Client: The target is an anti-sigma factor antagonist from Bacteroidales: MEIEILKEDNKLRIIPKGRLDTSAATEFDSKVASAGEKIDTDVEIDCHELEYISSSGLRSFISILKKARENDKKVTVNGLTPQLKSIFDMTGFSKLFNI

The starting antibody Fv, with heavy (HC) and light (LC) chains each numbered sequentially: VH: DVHLQESGPGLVKPSQSLSLTCYVTGYYPIIPALHTWIRQFPGNKLEWMGYIIQFDIDFYNPSLKNRISITRDTSKNQFFLKLNSVTAEDTASYYCAAEFRLGEKVEHYWGQGTTLTVSS VL: QIVLTQSPAIMSASPGEKVTLTCSASSTISPTKFYWYQQKPGSSPKLWIYSASNLASGVPARFSGSGSGTSYSLTISSLEAEDGASYFCHQTTYTTETFGGGTKLEIK

A model of the two together, with the target as the first chain:
Amino acid sequence: MEIEILKEDNKLRIIPKGRLDTSAATEFDSKVASAGEKIDTDVEIDCHELEYISSSGLRSFISILKKARENDKKVTVNGLTPQLKSIFDMTGFSKLFNI
Amino acid sequence: DVHLQESGPGLVKPSQSLSLTCYVTGYYPIIPALHTWIRQFPGNKLEWMGYIIQFDIDFYNPSLKNRISITRDTSKNQFFLKLNSVTAEDTASYYCAAEFRLGEKVEHYWGQGTTLTVSS
Amino acid sequence: QIVLTQSPAIMSASPGEKVTLTCSASSTISPTKFYWYQQKPGSSPKLWIYSASNLASGVPARFSGSGSGTSYSLTISSLEAEDGASYFCHQTTYTTETFGGGTKLEIK
């Protein structure tokens, strides 16, 4: 699991790569927290290289969303494979994010 | 077809808690994406109260924070509303609703509603 | 919290007329997060239009929806007596949801 985080003037860009399983979710959360204690910009989670996401990974996305909403910022999720998009639809996550 | 039915006490005294149960029955091939509570006041105004999605992740109307809790038991196809410290202003018809997502198709089912009166 | 305004609260029209109901928002809403509900007396609200322009199952083709940004509308091309109901707009942008105050459409 590789994670790239890019801080831009008006956007935080988070790029998970590979498999966001239970153990990888802990590392993902730690790296996102290290990028800043609060989320005061809009967030883009770029999933073009994301192959798999576990329930723990989904919770990590929700943690980002809740932090962003504290400052009225929105989270966009893009690049989901059709299989991952279906998971987001069925779990209700598509309602929460700009997809 | 899917059917939702609210069940609750009908009458609650001020300062007490109300508890409602939503029973989900009928045929559907998947678990609903969202379980939602909505209420309608006298005069027909609708208010979204909150919803719960997969992994028991919940979101609430800020006007109800600290008073509301939504939970569910998917093994029994039931979900629940608890609203604490009620006042006469909480008198309303209470609806449960479920949203199903199959690909791009979205289906919403609402219960028929149950009236709850807060009176001393 | 996004405020949805529907005005007037009561509207009257005759069968055969074209009717347009409007909903304005206090801030921008994505059309994919915008809905219309129909409610008849004694019944629960029913999803009527989703994603601003898509008709829910069983909704007659005389209904249409449109809009973007802060301005949305529901149109009935030729009013029928069965269309008398209250219509509510609804938005789910972000994690919170709001409804408009509703417009009661009376036939005559």

Consultant: All structures and binding outcomes here are predictions, with no measurements behind them.

Client: What do HC I53L and LC T92S do in the first round?

Consultant: HC Ile53 starts against target Phe93 and Leu96, and LC Thr92 against target Lys95. Predicted affinity rises, and this becomes the template, the design that further substitutions build on. HC Leu53 meets target Gly92 and Leu96, while LC Ser92 only grazes target Lys95. Leucine may fit better, but either change could be responsible.

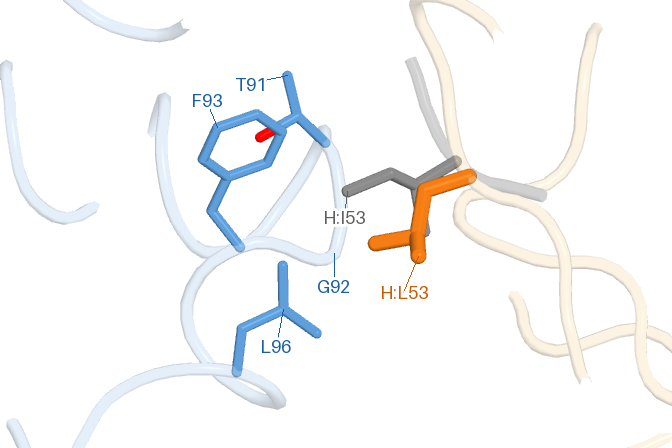
HC I53L beside target Gly92, Phe93 and Leu96, with the old side chain gray, the new orange and the target blue. Only one of the repeated predictions is pictured each time, with dashes for its possible hydrogen bonds; the text counts only contacts that most of the models share.

Client: What about LC S92D?

Consultant: The serine hardly reaches target Lys95. Computed binding is about level, so the template stays. Aspartate forms a salt bridge with that lysine, but the cost of stripping water from the charges may cancel the benefit.

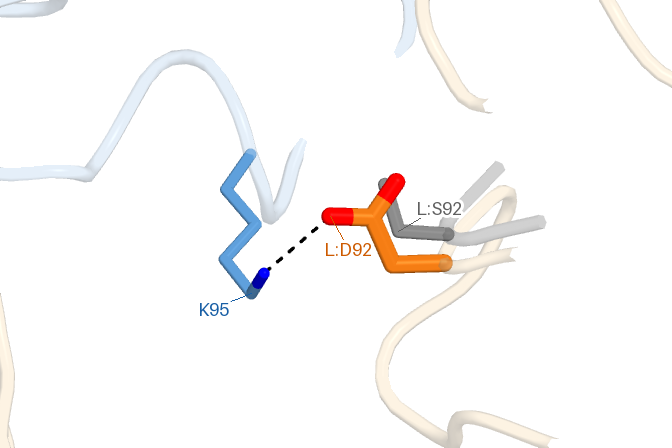
LC S92D beside target Lys95.

Client: And HC F59L?

Consultant: HC Phe59 lies against target Lys66 and Leu96. Predicted affinity falls. Leucine keeps target Leu96 but trades Lys66 for Arg69, and probably covers this helical surface less well than the broad ring.

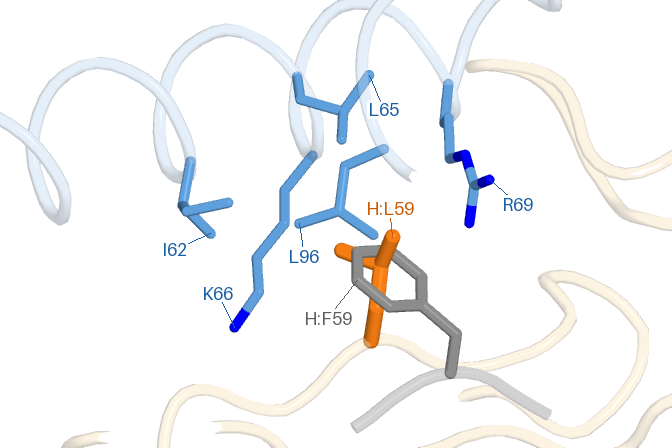
HC F59L among target Lys66, Arg69 and Leu96.

Client: How does LC Y94W fare with LC E97W?

Consultant: LC Tyr94 rests on target Arg69 and Lys74, and LC Glu97 pairs with the charge of target Lys95. The predicted effect is negative. LC Trp94 contacts target Lys74 and Asn98, while LC Trp97 touches target Lys95 without a salt bridge. Losing that charge partner is a plausible cause.

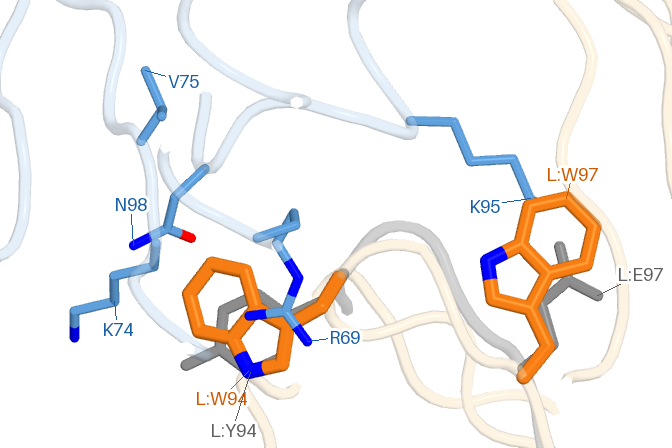
LC Y94W and E97W with target Arg69, Lys74, Lys95 and Asn98.

Client: Suppose LC Y94W comes with HC A33S instead?

Consultant: HC Ala33 skims target Met90, Thr91 and Gly92, and LC Tyr94 again starts on target Arg69 and Lys74. Predicted affinity is essentially unchanged, and neither substitution is kept. The serine stays peripheral, and the tryptophan again finds target Lys74 and Asn98. This points to LC E97W as the previous round's liability, without isolating it.

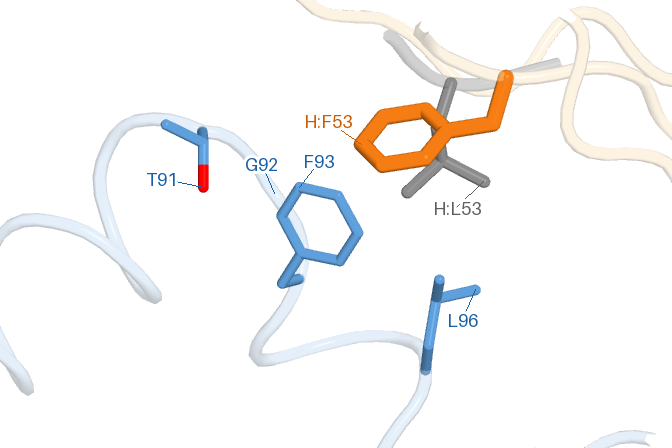
LC Y94W near target Arg69, Lys74 and Asn98.

Client: What happens with HC L53F and HC E99D?

Consultant: HC Leu53 touches target Gly92 and Leu96, and HC Glu99 has a salt bridge to target Lys95. Computed binding goes down sharply. Aspartate keeps the bridge and phenylalanine adds target Phe93, but the antibody shifts and HC Phe59 leaves target Leu96. The larger ring or the shorter acid could force that movement.

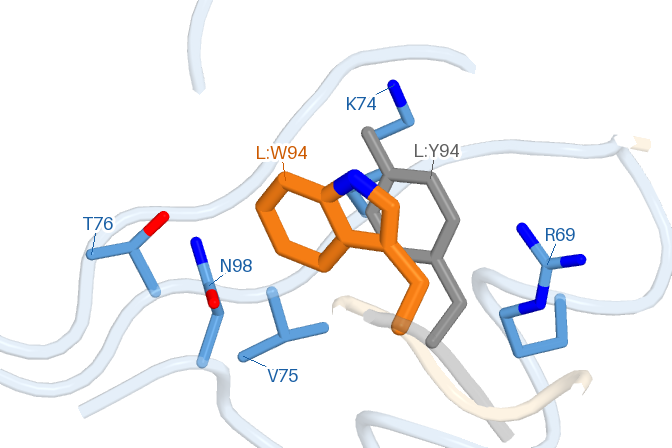
HC L53F beside target Gly92, Phe93 and Leu96.

Client: And HC L53F with HC F59Y?

Consultant: Both old residues touch target Leu96, with the leucine also on target Gly92 and the phenylalanine on target Lys66. Predicted affinity falls. HC Phe53 keeps leucine's partners and HC Tyr59 hydrogen-bonds to the backbone of target Leu96, but the antibody moves, taking HC Tyr51 off that residue. The added bulk may be hard to accommodate.

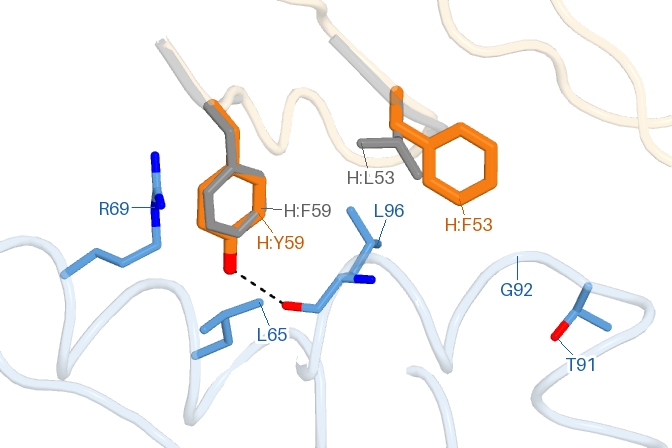
HC L53F and F59Y near target Gly92 and Leu96, with the old binder overlaid on the new pose.

Client: What does LC K33Y do?

Consultant: LC Lys33 lies on target Lys95 and hydrogen-bonds to the target backbone at Lys95 and Phe97. Computed binding goes up, so the tyrosine joins the template. It bonds to the backbone of target Ser94 and Ile99 and covers target Lys95 and Asn98. Target Lys95 loses its bridge to HC Glu99 but gains hydrogen bonds from HC Tyr51 and the LC Ser92 backbone. The ring probably helps by adding surface while still offering a polar tip.

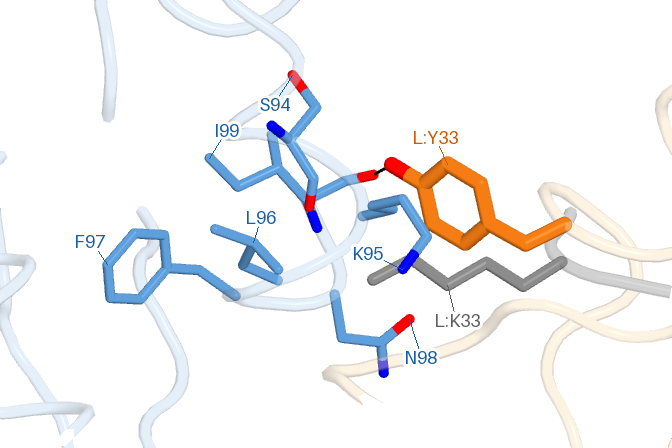
LC K33Y with target Ser94, Lys95, Phe97, Asn98 and Ile99.

Client: How about HC R101L with LC T95R?

Consultant: HC Arg101 brushes target Asp89 and Met90. LC Thr95 sits against target Leu65 and Arg69, hydrogen-bonding to the latter. The predicted effect is strongly negative. The pose changes, HC Leu101 meets target Gly92 and Lys95, and LC Arg95 makes only a backbone hydrogen bond to target Arg69. A long cation may suit that positive neighborhood poorly, though both changes could contribute.

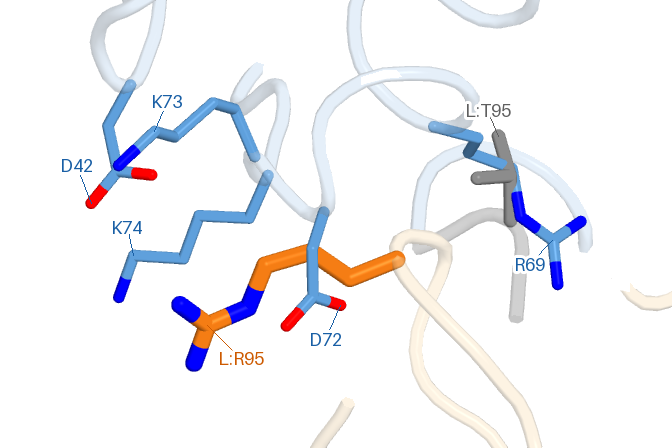
LC T95R near target Arg69, Asp72 and Lys74, with the old binder overlaid on the new pose.

Client: What follows from HC L53I and LC T93N?

Consultant: In this template HC Leu53 contacts target Gly92 and Phe93, and LC Thr93 contacts target Asn98. Computed binding goes down. Isoleucine retains only target Phe93, and asparagine scarcely reaches target Lys95 and Asn98. Looser packing at either site could explain it.

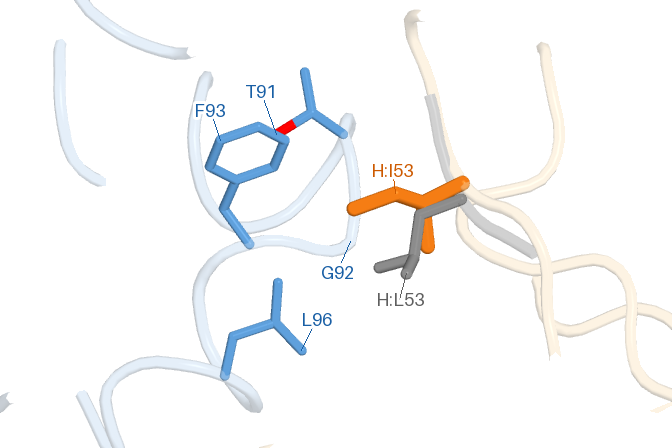
HC L53I beside target Gly92 and Phe93.

Client: And HC L53H alone?

Consultant: It replaces the same leucine on target Gly92 and Phe93. Predicted affinity falls steeply. Histidine keeps both, adds target Leu96 and bonds to the backbone of target Thr91. However, HC Gln54 loses target Thr91, HC Phe55 loses target Ser55, and HC Tyr51 loses its bond to target Lys95. A rigid, polar ring seems to suit this nonpolar patch badly and unsettle its neighbors.

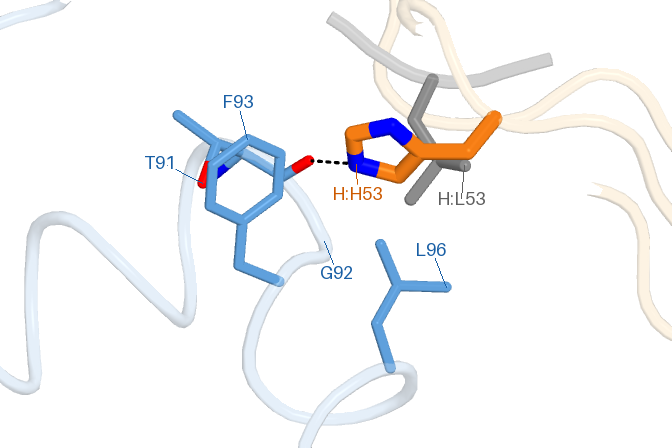
HC L53H with target Thr91, Gly92, Phe93 and Leu96.

Client: What about LC Y33K with LC S92A?

Consultant: LC Tyr33 engages target Ser94, Lys95, Asn98 and Ile99, and the LC Ser92 backbone bonds to target Lys95. The predicted effect is negative. Lysine resumes its earlier contacts and the HC Glu99 bridge returns, but target Lys95 loses its bonds to HC Tyr51 and LC position 92 and sits near positive HC Arg101. This looks like the tyrosine's benefit being undone, though alanine may contribute.

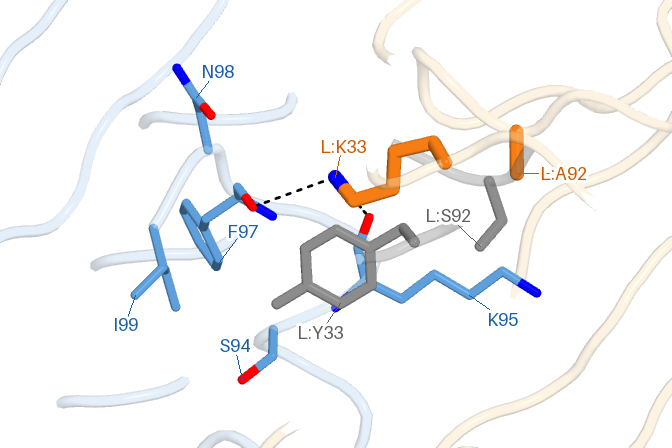
LC Y33K and S92A near target Ser94, Lys95, Phe97 and Ile99.

Client: How does HC L53F do alongside LC Y94A?

Consultant: HC Leu53 covers target Gly92 and Phe93. LC Tyr94 now spans target Lys74, Thr76 and Asn98, bonding to the last and, through its backbone, to target Lys95. Computed binding goes far down. Phenylalanine touches more of the target, but alanine holds no stable contact. Losing the tyrosine's surface probably hurts, although HC Phe53 is also suspect.

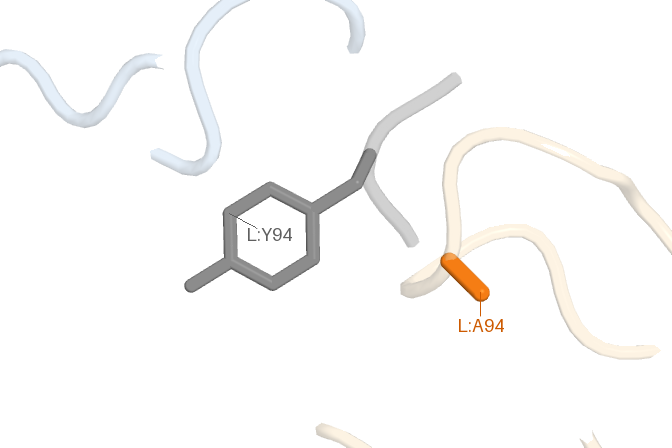
LC Y94A, with the old binder overlaid on the new pose and no target residue near enough to draw.

Client: What do HC F59E and LC S92D bring?

Consultant: HC Phe59 rests on target Lys66 and Leu96, and LC Ser92 has its backbone bond to target Lys95. There is a large fall in predicted affinity. The acids form salt bridges with target Arg69 and Lys95, respectively, but the ring's packing disappears and HC Ile57 leaves target Phe93. Charge pairs apparently cannot replace that nonpolar contact.

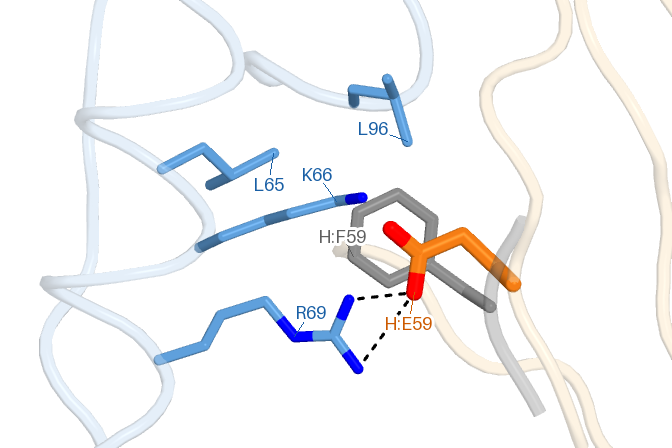
HC F59E among target Lys66, Arg69 and Leu96.

Client: And HC L53F with LC S92I?

Consultant: The leucine sits on target Gly92 and Phe93, and the serine's backbone bonds to target Lys95. The predicted effect is heavily negative. Isoleucine preserves that bond, while HC Phe53 reaches target Leu96 and both HC Tyr51 and HC Phe59 lose it. The new ring may crowd them out, though isoleucine's share is unknown.

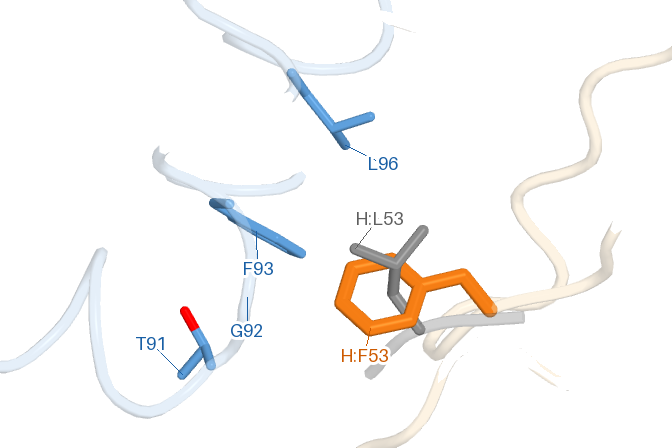
HC L53F against target Gly92, Phe93 and Leu96.

Client: What happens with HC Y51D and HC F59S?

Consultant: Both rings touch target Leu96. HC Tyr51 also bonds to target Lys95, and HC Phe59 meets target Lys66. Computed binding goes down. Aspartate pairs with target Lys95 and serine bonds to target Arg69, but neither covers target Leu96, which is the likely cost.

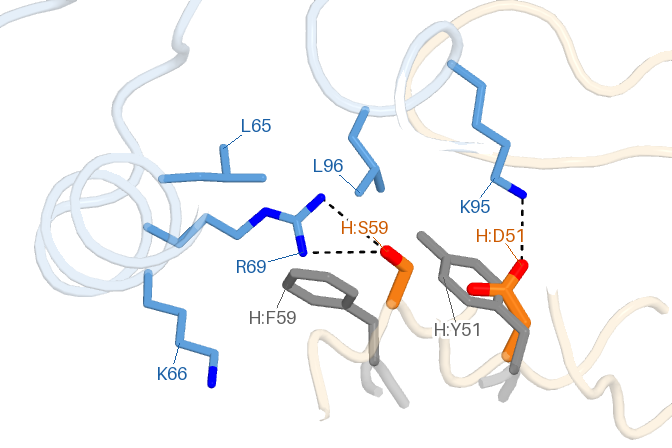
HC Y51D and F59S with target Arg69, Lys95 and Leu96.

Client: How about HC Q54Y and HC D58T?

Consultant: HC Gln54 touches target Thr91, and HC Asp58 forms a salt bridge with target Lys66. Predicted affinity rises, and both enter the template. Tyrosine covers target Thr91 and Phe93, while threonine only grazes target Lys66. Extra aromatic packing may outweigh the lost bridge, but the two effects are not separated.

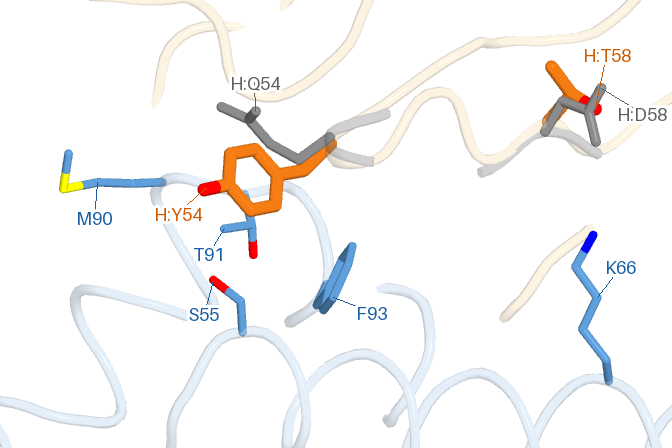
HC Q54Y and D58T near target Lys66, Thr91 and Phe93.

Client: Which design is best overall?

Consultant: This template, carrying HC I53L, Q54Y and D58T with LC K33Y and T92S. Its predicted affinity is far above the start's, and its interface is modelled with confidence: VH: DVHLQESGPGLVKPSQSLSLTCYVTGYYPIIPALHTWIRQFPGNKLEWMGYILYFDITFYNPSLKNRISITRDTSKNQFFLKLNSVTAEDTASYYCAAEFRLGEKVEHYWGQGTTLTVSS VL: QIVLTQSPAIMSASPGEKVTLTCSASSTISPTYFYWYQQKPGSSPKLWIYSASNLASGVPARFSGSGSGTSYSLTISSLEAEDGASYFCHQSTYTTETFGGGTKLEIK

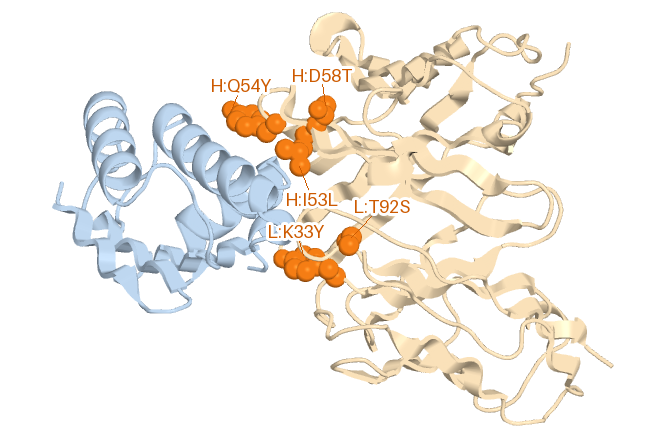
The final complex, with the target pale blue, the binder pale orange and the changed side chains as orange spheres.

Client: So what does this target want from a binder?

Consultant: The predictions favor nonpolar cover over target Phe93, Leu96 and the neighboring helix, supplied by HC Tyr51, Leu53, Tyr54, Phe55, Ile57 and Phe59. Among the residues tried, leucine does best at HC 53 and phenylalanine at HC 59.

They also favor tyrosines at LC 33 and 94, which combine packing with hydrogen bonds along target Ser94 to Ile99. Target Lys95 is held by LC Glu97, HC Tyr51 and the LC backbone, while compact LC Thr95 fits beside target Leu65 and Arg69.

The predictions argue against rings at HC 53, and against trading the aromatic residues around target Leu96 for small or charged ones. Designs with bulky replacements at LC 95 or 97 also fare worse, though only in paired changes. An added salt bridge or hydrogen bond does not appear to repay lost packing here.